# Designing an antibody against small nuclear ribonucleoprotein F

The target is eukaryotic small nuclear ribonucleoprotein F: MWLFPFLNGLTGKPVMVKLKWGMEYKGYLVSVDGYMNMQLANTEEYVDGALAGHLGEVLIRCNNVLYIRGVEEEEEDGEMRE

The starting antibody Fv, numbered sequentially along each chain: VH: QVQLKQSDAELVKPGASVKISCKASGYDFTDFFIHWVKQKPEQGLDWIGYIIPGNGVTKYNEKFKDKVTLTADKSSSTASMHLNSLTSEDSAVYFCKRTYAGEEYWGQGTTLTVSS VL: DILMTQSHKFMSTSVGDRVSITCKASQDVSLGLAWYQQKPGRSPKVLIYSASRRHTGVPDRFTGSGSGTDFTLTISNVQSEDLTDYFCQQSYGLTRTFGVGTKLELK

A model of the two together, with the target as the first chain:
């Protein structure tokens, strides 16, 4: 299965992208080009699992990606406690 | 070096339409968002919206959605903002800006004057 | 919409002083906060993004702090060229909202 159809299926959805240097980006995948480069919106930067920054709009070059996965949005307010 | 060069100041009559352009250079135009911002004299800044030049997707501030149309032409590396049905409330300086990972480059601004 | 409130339209200071400009968001914006400087007749210039990160070329005397709803821009050792307008902007999500600005003036 080609990676491009998988990435196109994630367009408009939250993703987690791990870079080869260990940084992780969580954001909405808004564009994928023919070289598998990805544009994210509302991007948060995580270092060692901790929120380190809010970068907004970013471009991630395919050659810097260790992996990418979809992220299911989790509802916390209705299930936290009573 | 990243540059955003905007079109010249415009003087237009109420009811007309105008197109303000923003030509990008020094980078791959399709890799970054272009945002548009309005500033009236001695007032704050109003965010108008953005366009993603790579795929043409837009997001508008609801305040401007019936006033503004954003477009991007990849072949000329030019983002454009079309304003319709102009009134004196549209007189302002309009900026384009490129945003990437928190870093920004701004155009020089285009002054629009709507006068009878 | 997320409202950004800068409580002081004007603040007076002297060259060499330390001044803090505040900004409050109407809801949690996490680290999605930027600070801008604007001189008369010029385009805005981003000083701080991600609440505390300096943009390239911004002097160390500019410091951003805060998260969530309460944010501060601190200017240490104020210079004469710093006596101008400052705006905050939230960048959480897909939309943007600016504060109305704070003008820093000579005392």
């Amino acid at each position: 299965m080609w990676l491009f159809p998988f990435l196109n299926g994630l367009t408009g959805k939250p993703v987690m992208v791990k870079l080869k240097w260990g940084m992780e980006y969580k954001g909405y995948l808004v564009s994928v080009d023919g070289y598998m480069n990805m544009q994210l919106a509302n991007t948060e930067e995580y270092v060692d699992g901790a929120l380190a920054g809010h970068l907004g709009e970013v471009l991630i070059r395919c050659n810097n990606v260790l992996y990418i996965r979809g992220v299911e949005e989790e509802e916390e307010d209705g299930e936290m406690r009573e | 070096q990243v540059q955003l060069k905007q079109s010249d100041a415009e003087l237009v009559k109420p009811g007309a339409s105008v197109k303000i352009s923003c030509k990008a250079s020094g980078y791959d135009f399709t890799d970054f968002f272009i945002h548009w911002v309005k500033q009236k004299p001695e007032q704050g800044l109003d965010w108008i919206g953005y366009i993603i030049p790579g795929n043409g997707v837009t997001k508008y501030n609801e305040k401007f959605k019936d006033k503004v149309t954003l477009t991007a032409d990849k072949s000329s590396s030019t983002a454009s903002m079309h304003l319709n049905s102009l009134t004196s409330e549209d007189s302002a300086v309009y900026f384009c800006k490129r945003t990437y990972a928190g870093e920004e480059y701004w155009g020089q601004g285009t002054t629009l004057t709507v006068s009878s | 919409d997320i409202l950004m409130t800068q409580s002081h339209k004007f603040m007076s200071t002297s060259v060499g002083d330390r001044v803090s400009i505040t900004c409050k968001a109407s809801q949690d914006v996490s680290l999605g906060l930027a600070w801008y400087q604007q001189k008369p007749g010029r385009s805005p210039k981003v000083l701080i993004y991600s609440a505390s990160r300096r943009h390239t070329g911004v002097p160390d005397r500019f410091t951003g702090s805060g998260s969530g709803t309460d944010f501060t821009l601190t200017i240490s050792n104020v210079q004469s060229e710093d006596l101008t307008d400052y705006f905050c902007q939230q960048s959480y999500g897909l939309t943007r909202t600016f504060g109305v600005g704070t003008k820093l003036e000579l005392k």

All structures here are computed, and every change in binding is a prediction rather than a measurement.

## Trial 1

Q: Would you keep heavy F33T or drop it?

A: Drop it; predicted binding suffers. In the reference, the best design so far, this CDR-H1 phenylalanine rests against target V30, A41 and E57. Threonine yields no reliable pose, perhaps because it is too short to span that patch.

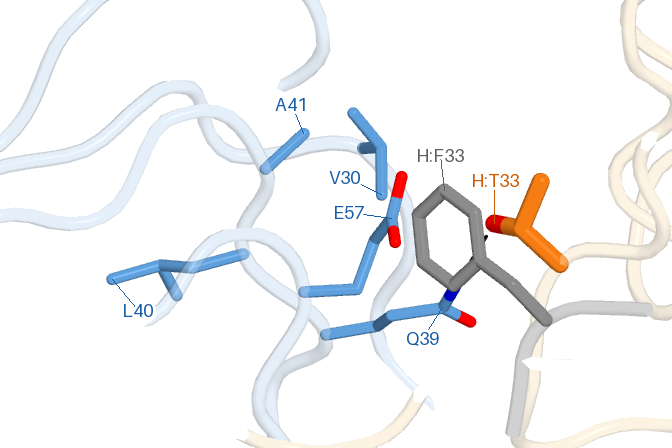
Heavy F33T near target V30, A41 and E57, with the old side chain gray, the new one orange and target residues blue. These views use one predicted model apiece and draw its polar contacts as dashes; some don't hold up in repeat predictions, and the text doesn't count them.

## Trial 2

Q: Does heavy F33P enhance affinity over the reference?

A: No, predicted affinity is greatly diminished, and the pose is uncertain. Proline removes the ring that meets target V30, A41 and E57, and may also distort the backbone.

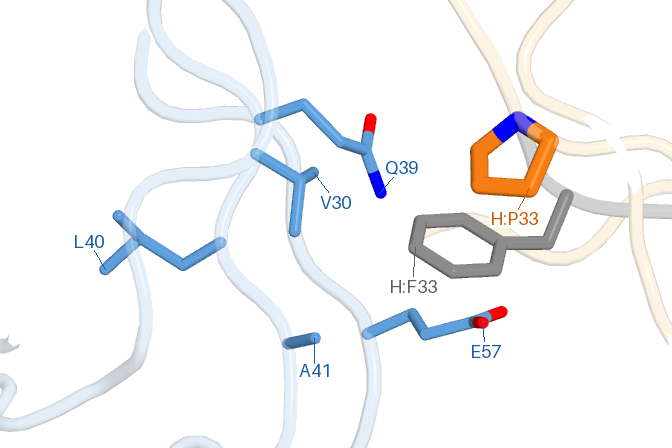
Heavy F33P near target V30, A41 and E57.

## Trial 3

Q: Is binding better after heavy F33Y, or not?

A: It is predicted to be worse. Tyrosine keeps contact with target E57 and hydrogen-bonds to the target L40 backbone, but leaves V30 and A41. Heavy N55 also loses its bond to the target V30 backbone. The hydroxyl seems to pull the ring off a nonpolar patch.

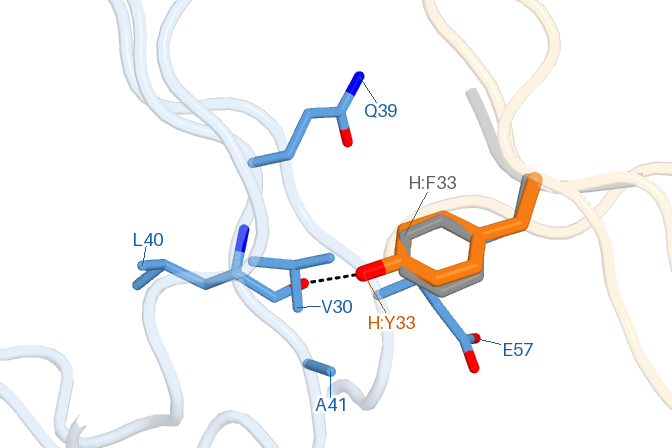
Heavy F33Y near target V30, L40, A41 and E57.

## Trial 4

Q: Should light G32Y stay or go?

A: Go; modelled binding suffers badly. This CDR-L1 glycine only grazes target H54, and the tyrosine variant cannot be placed reliably. There may be no room for a ring.

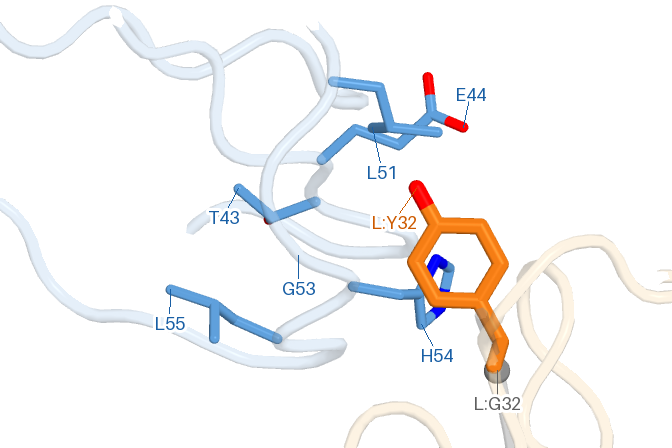
Light G32Y laid onto the earlier design's pose, near target G53, H54 and L55.

## Trial 5

Q: Does heavy I52V show enhanced affinity?

A: Yes, predicted affinity is enhanced, and this becomes the reference. The CDR-H2 isoleucine presses against target V30, whereas valine just brushes V30, S31 and Q39. The contacts do not explain the gain.

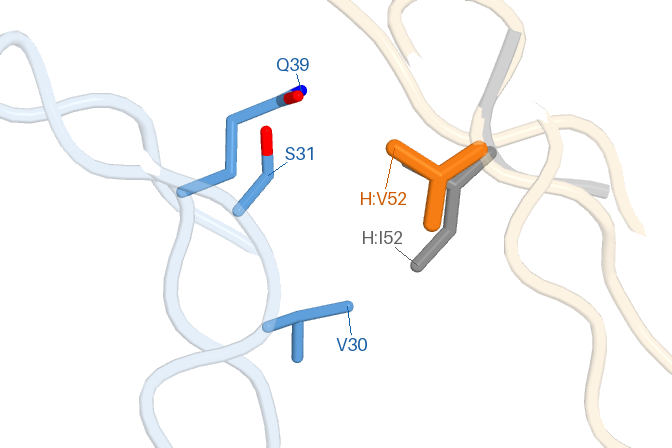
Heavy I52V near target V30, S31 and Q39.

## Trial 6

Q: Is binding better after light R53Y?

A: No, it is computed to be worse. Tyrosine preserves this CDR-L2 position's hydrogen bond to the target A52 backbone but loses the salt bridge to target E45. New contacts from heavy K59 and light L94 to target E82 apparently cannot make up for the missing charge.

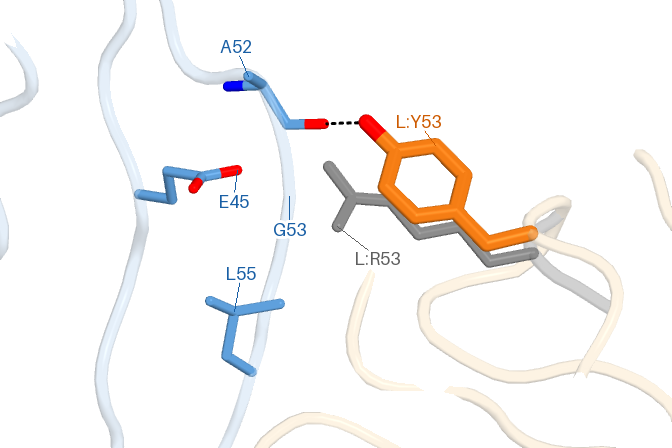
Light R53Y near target E45 and A52.

## Trial 7

Q: Would you keep light Y49L together with light S91D?

A: Drop them; predicted binding suffers. Framework position light 49 has no consistent target contact either way. In CDR-L3, aspartate keeps the backbone bond to target H54 and adds a side-chain one, but light R53 lets go of target E45 and A52. That loss may matter, though neither replacement can be blamed alone.

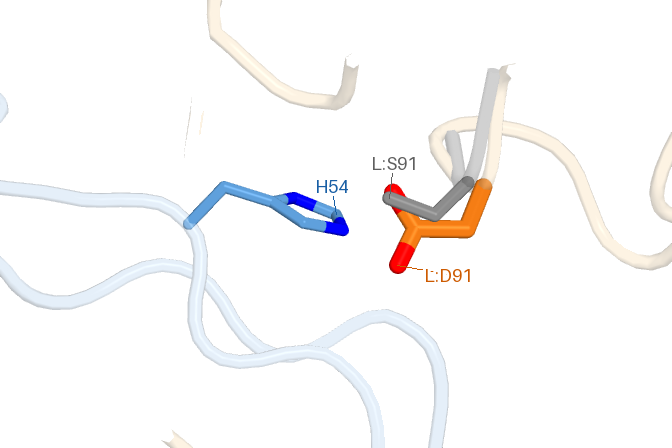
Light S91D beside target H54.

## Trial 8

Q: Does heavy N55Y enhance affinity over the reference?

A: No, modelled affinity is diminished. The CDR-H2 asparagine now only skims target V30 and S31. Tyrosine lies along target S31, V32 and D33 and bonds to the D33 backbone. These added contacts leave the decline unexplained.

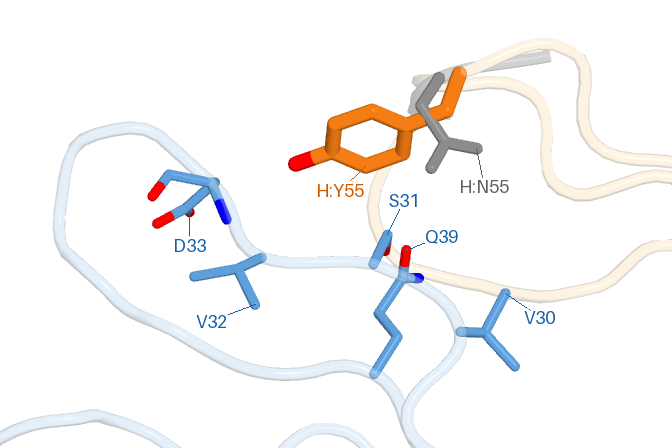
Heavy N55Y near target S31, V32 and D33.

## Trial 9

Q: Is binding better after heavy F33M with light S30W, or not?

A: It is predicted to be much worse, with no dependable pose. Flexible methionine replaces the ring against target V30, A41 and E57, while bulky tryptophan replaces a CDR-L1 serine that hardly reaches target E44 and L51. Either could be responsible.

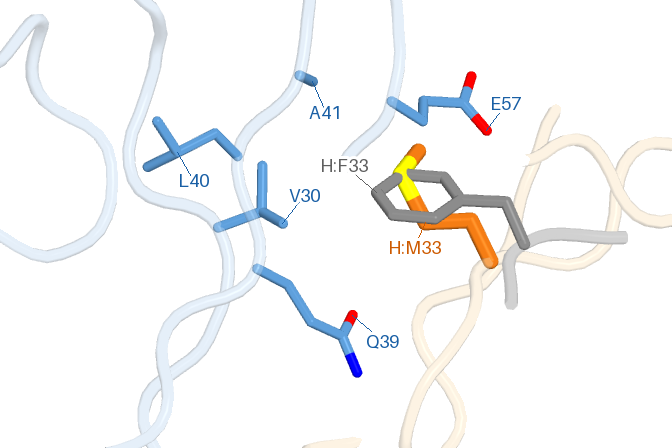
Heavy F33M near target V30, A41 and E57.

## Trial 10

Q: Would you keep heavy D31N or drop it?

A: Either way; predicted binding hardly shifts, and the reference keeps aspartate. In CDR-H1, asparagine retains the backbone bond to target Q39 and contact with target L59 but loses the salt bridge to target R61. That bridge appears dispensable.

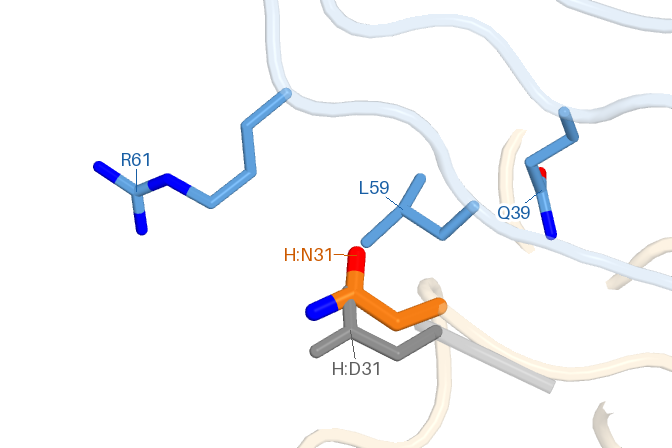
Heavy D31N near target Q39, L59 and R61.

## Trial 11

Q: Does heavy F33Y enhance affinity now that heavy V52 is present?

A: No, predicted affinity is sharply diminished. Phenylalanine still covers target V30, A41 and E57, while tyrosine this time gives no trustworthy pose. The hydroxyl seems unwelcome in both backgrounds.

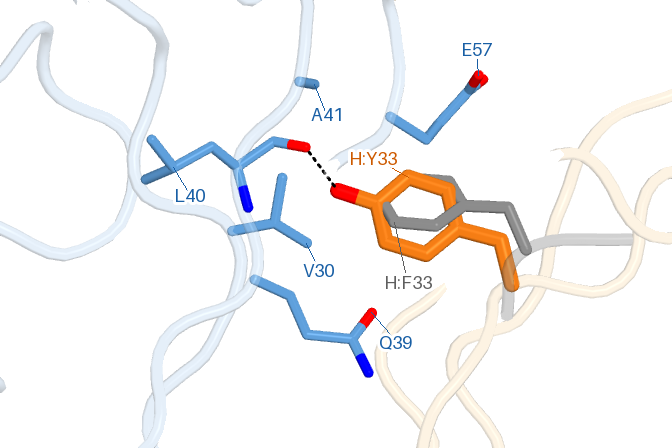
Heavy F33Y near target V30, A41 and E57.

## Trial 12

Q: Is binding better after heavy T99Y with heavy Y100N?

A: Better, yes, by prediction, and this CDR-H3 pair joins the reference. Heavy 99 trades a hydrogen bond to target E57 for one to the L55 backbone, and its ring lies over G56 and E57. Heavy 100 gives up packing against target V58 and L59 but bonds to the L59 backbone.

Heavy F32 now meets target L59, and the heavy T30 backbone bonds to target Q39. The pair may fit this strand better, but the credit cannot be divided.

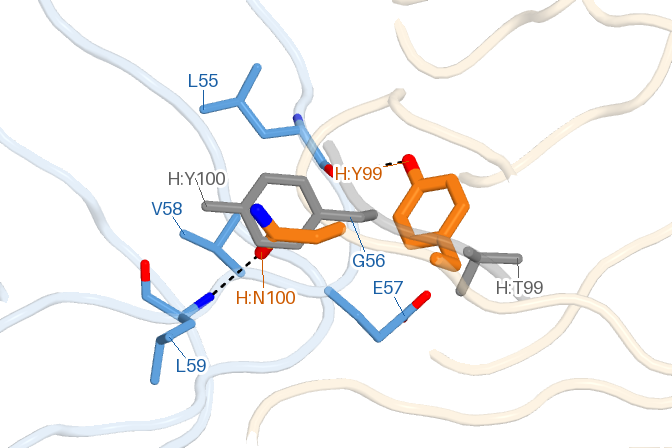
Heavy T99Y and Y100N along target L55 through L59.

## Trial 13

Q: Should heavy F32T be kept or dropped?

A: Dropped; computed binding suffers. Threonine loses the CDR-H1 ring's contact with target L59. The heavy T30 and D31 backbones release target Q39, and heavy F33 trades target V30 for V58. Despite new contacts from heavy V52 and N55, the loop seems less well seated.

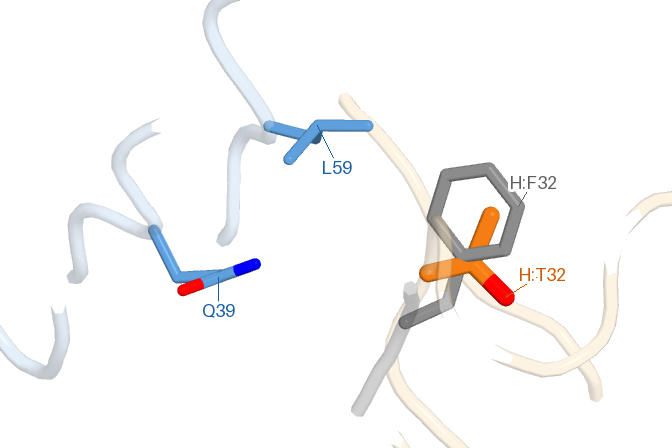
Heavy F32T near target Q39 and L59.

## Trial 14

Q: Does light R96Y show enhanced affinity?

A: Yes, predicted affinity is enhanced, and the replacement is carried forward. In CDR-L3, a salt bridge to target E57 gives way to a hydrogen bond and ring contact with the same residue.

Heavy H35 gains packing with target E57, heavy A101 with target V58, and light S91 adds a bond to target H54. Heavy T30 and light G93 lose their bonds to target Q39 and N42, respectively. A snug polar enclosure may suit E57 better than an opposing charge.

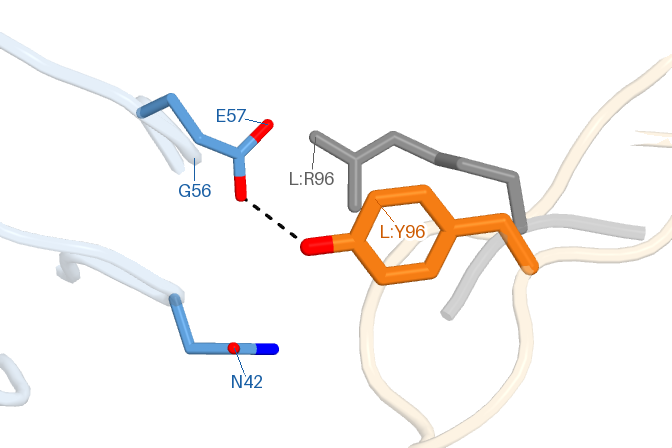
Light R96Y near target N42, G56 and E57.

## Trial 15

Q: Is binding better after light R53Q with light G93S, or not?

A: It is modelled as worse. Glutamine loses arginine's links to target E45 and A52, while serine, like glycine, only grazes target N42. Heavy F33 and A101 gain contact with target A41 and L55, respectively. The lost salt bridge is the likelier cause, echoing trial 6, but is not isolated here.

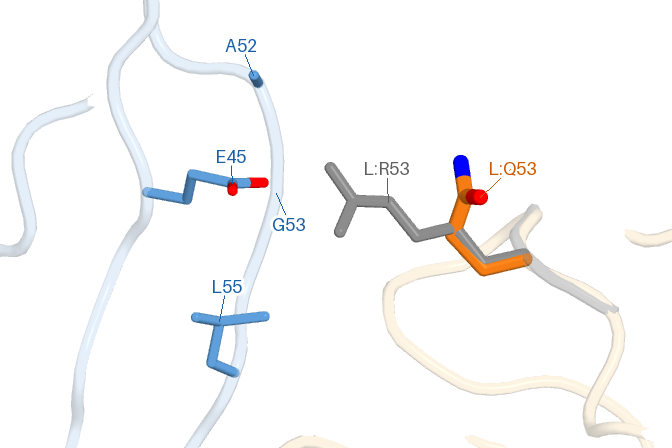
Light R53Q near target E45 and A52.

## Trial 16

Q: Would you keep heavy D31Y together with heavy F33Y?

A: Drop them; predicted binding suffers severely, and the pose is unresolved. The aspartate they replace engages target Q39, L59 and R61, and the phenylalanine meets target V30, Q39 and E57. Heavy F33Y already fares poorly alone, so the effect of heavy D31Y remains unknown.

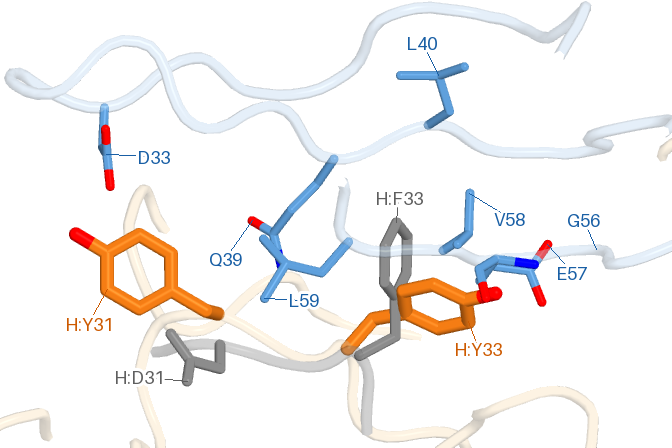
Heavy D31Y and F33Y laid onto the earlier design's pose, near target Q39, E57 and L59.

## Trial 17

Q: Does heavy Y99N with light S50N enhance affinity?

A: No, computed affinity is much diminished. Heavy N99 bonds to and touches target E57 but abandons L55 and G56. In CDR-L2, light N50 keeps serine's hold on target H54 and adds G53.

Heavy F32 and N100 both lose target L59, and heavy Y50 loses target E57. Removing the ring plausibly loosens this region, though the light replacement may contribute.

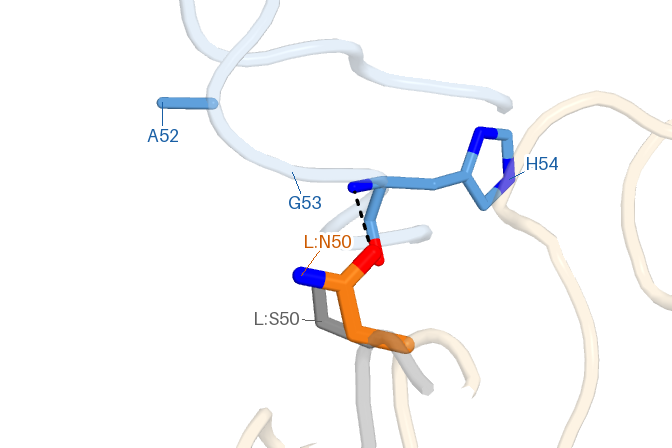
Light S50N near target G53 and H54.

## Trial 18

Q: Is binding better after light S50I?

A: No, it is predicted to be worse. Isoleucine touches target G53 and H54 but cannot make serine's hydrogen bond to the H54 backbone. Light L31 loses target L51 and G53, and light S91 loses its side-chain bond to target H54. Extra packing by heavy F33 and A101 does not appear to compensate.

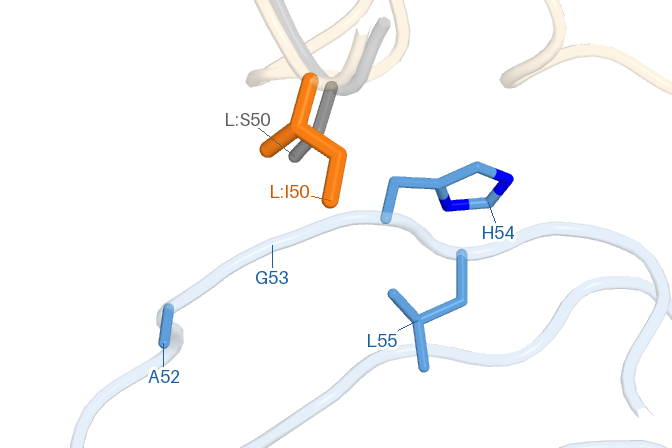
Light S50I near target G53 and H54.

## What this target wants

The best design comes from trial 14 and carries heavy I52V, T99Y and Y100N with light R96Y. It has a confidently modelled interface and is predicted to bind far better than the start.

Its sequences are: VH: QVQLKQSDAELVKPGASVKISCKASGYDFTDFFIHWVKQKPEQGLDWIGYIVPGNGVTKYNEKFKDKVTLTADKSSSTASMHLNSLTSEDSAVYFCKRYNAGEEYWGQGTTLTVSS VL: DILMTQSHKFMSTSVGDRVSITCKASQDVSLGLAWYQQKPGRSPKVLIYSASRRHTGVPDRFTGSGSGTDFTLTISNVQSEDLTDYFCQQSYGLTYTFGVGTKLELK

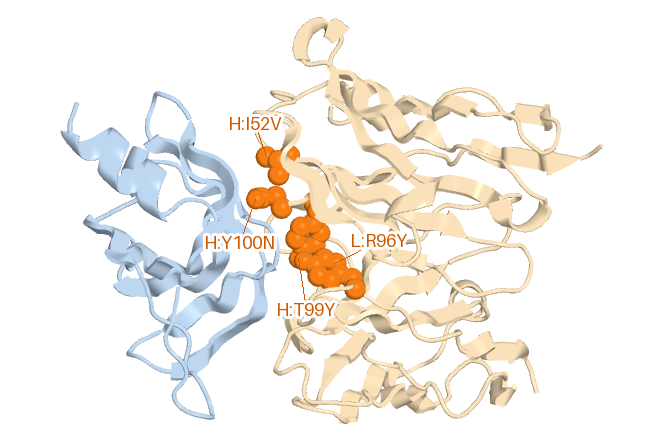
The final complex, with the target pale blue, the binder pale orange and side chains that differ from the start as orange spheres.

The predictions favor surrounding target E57 with rings and hydrogen-bond donors: heavy F33, H35, Y50 and Y99, and light Y96. Heavy Y99, N100 and A101 fasten CDR-H3 to the backbone of target L55 through L59. Phenylalanine is preferred at heavy 32, against target L59, and at heavy 33, against target V30, with valine at heavy 52 and asparagine at heavy 55.

On the light chain, they favor arginine at 53 for target E45, a small hydrogen-bonding serine at 50 for target H54, and glycine over tyrosine at 32. Heavy 31 accepts aspartate or asparagine.

The predictions argue against replacing heavy F33, even with tyrosine, removing the charge at light 53, or adding bulk at light 32, light 50 or heavy 55 merely to gain contact.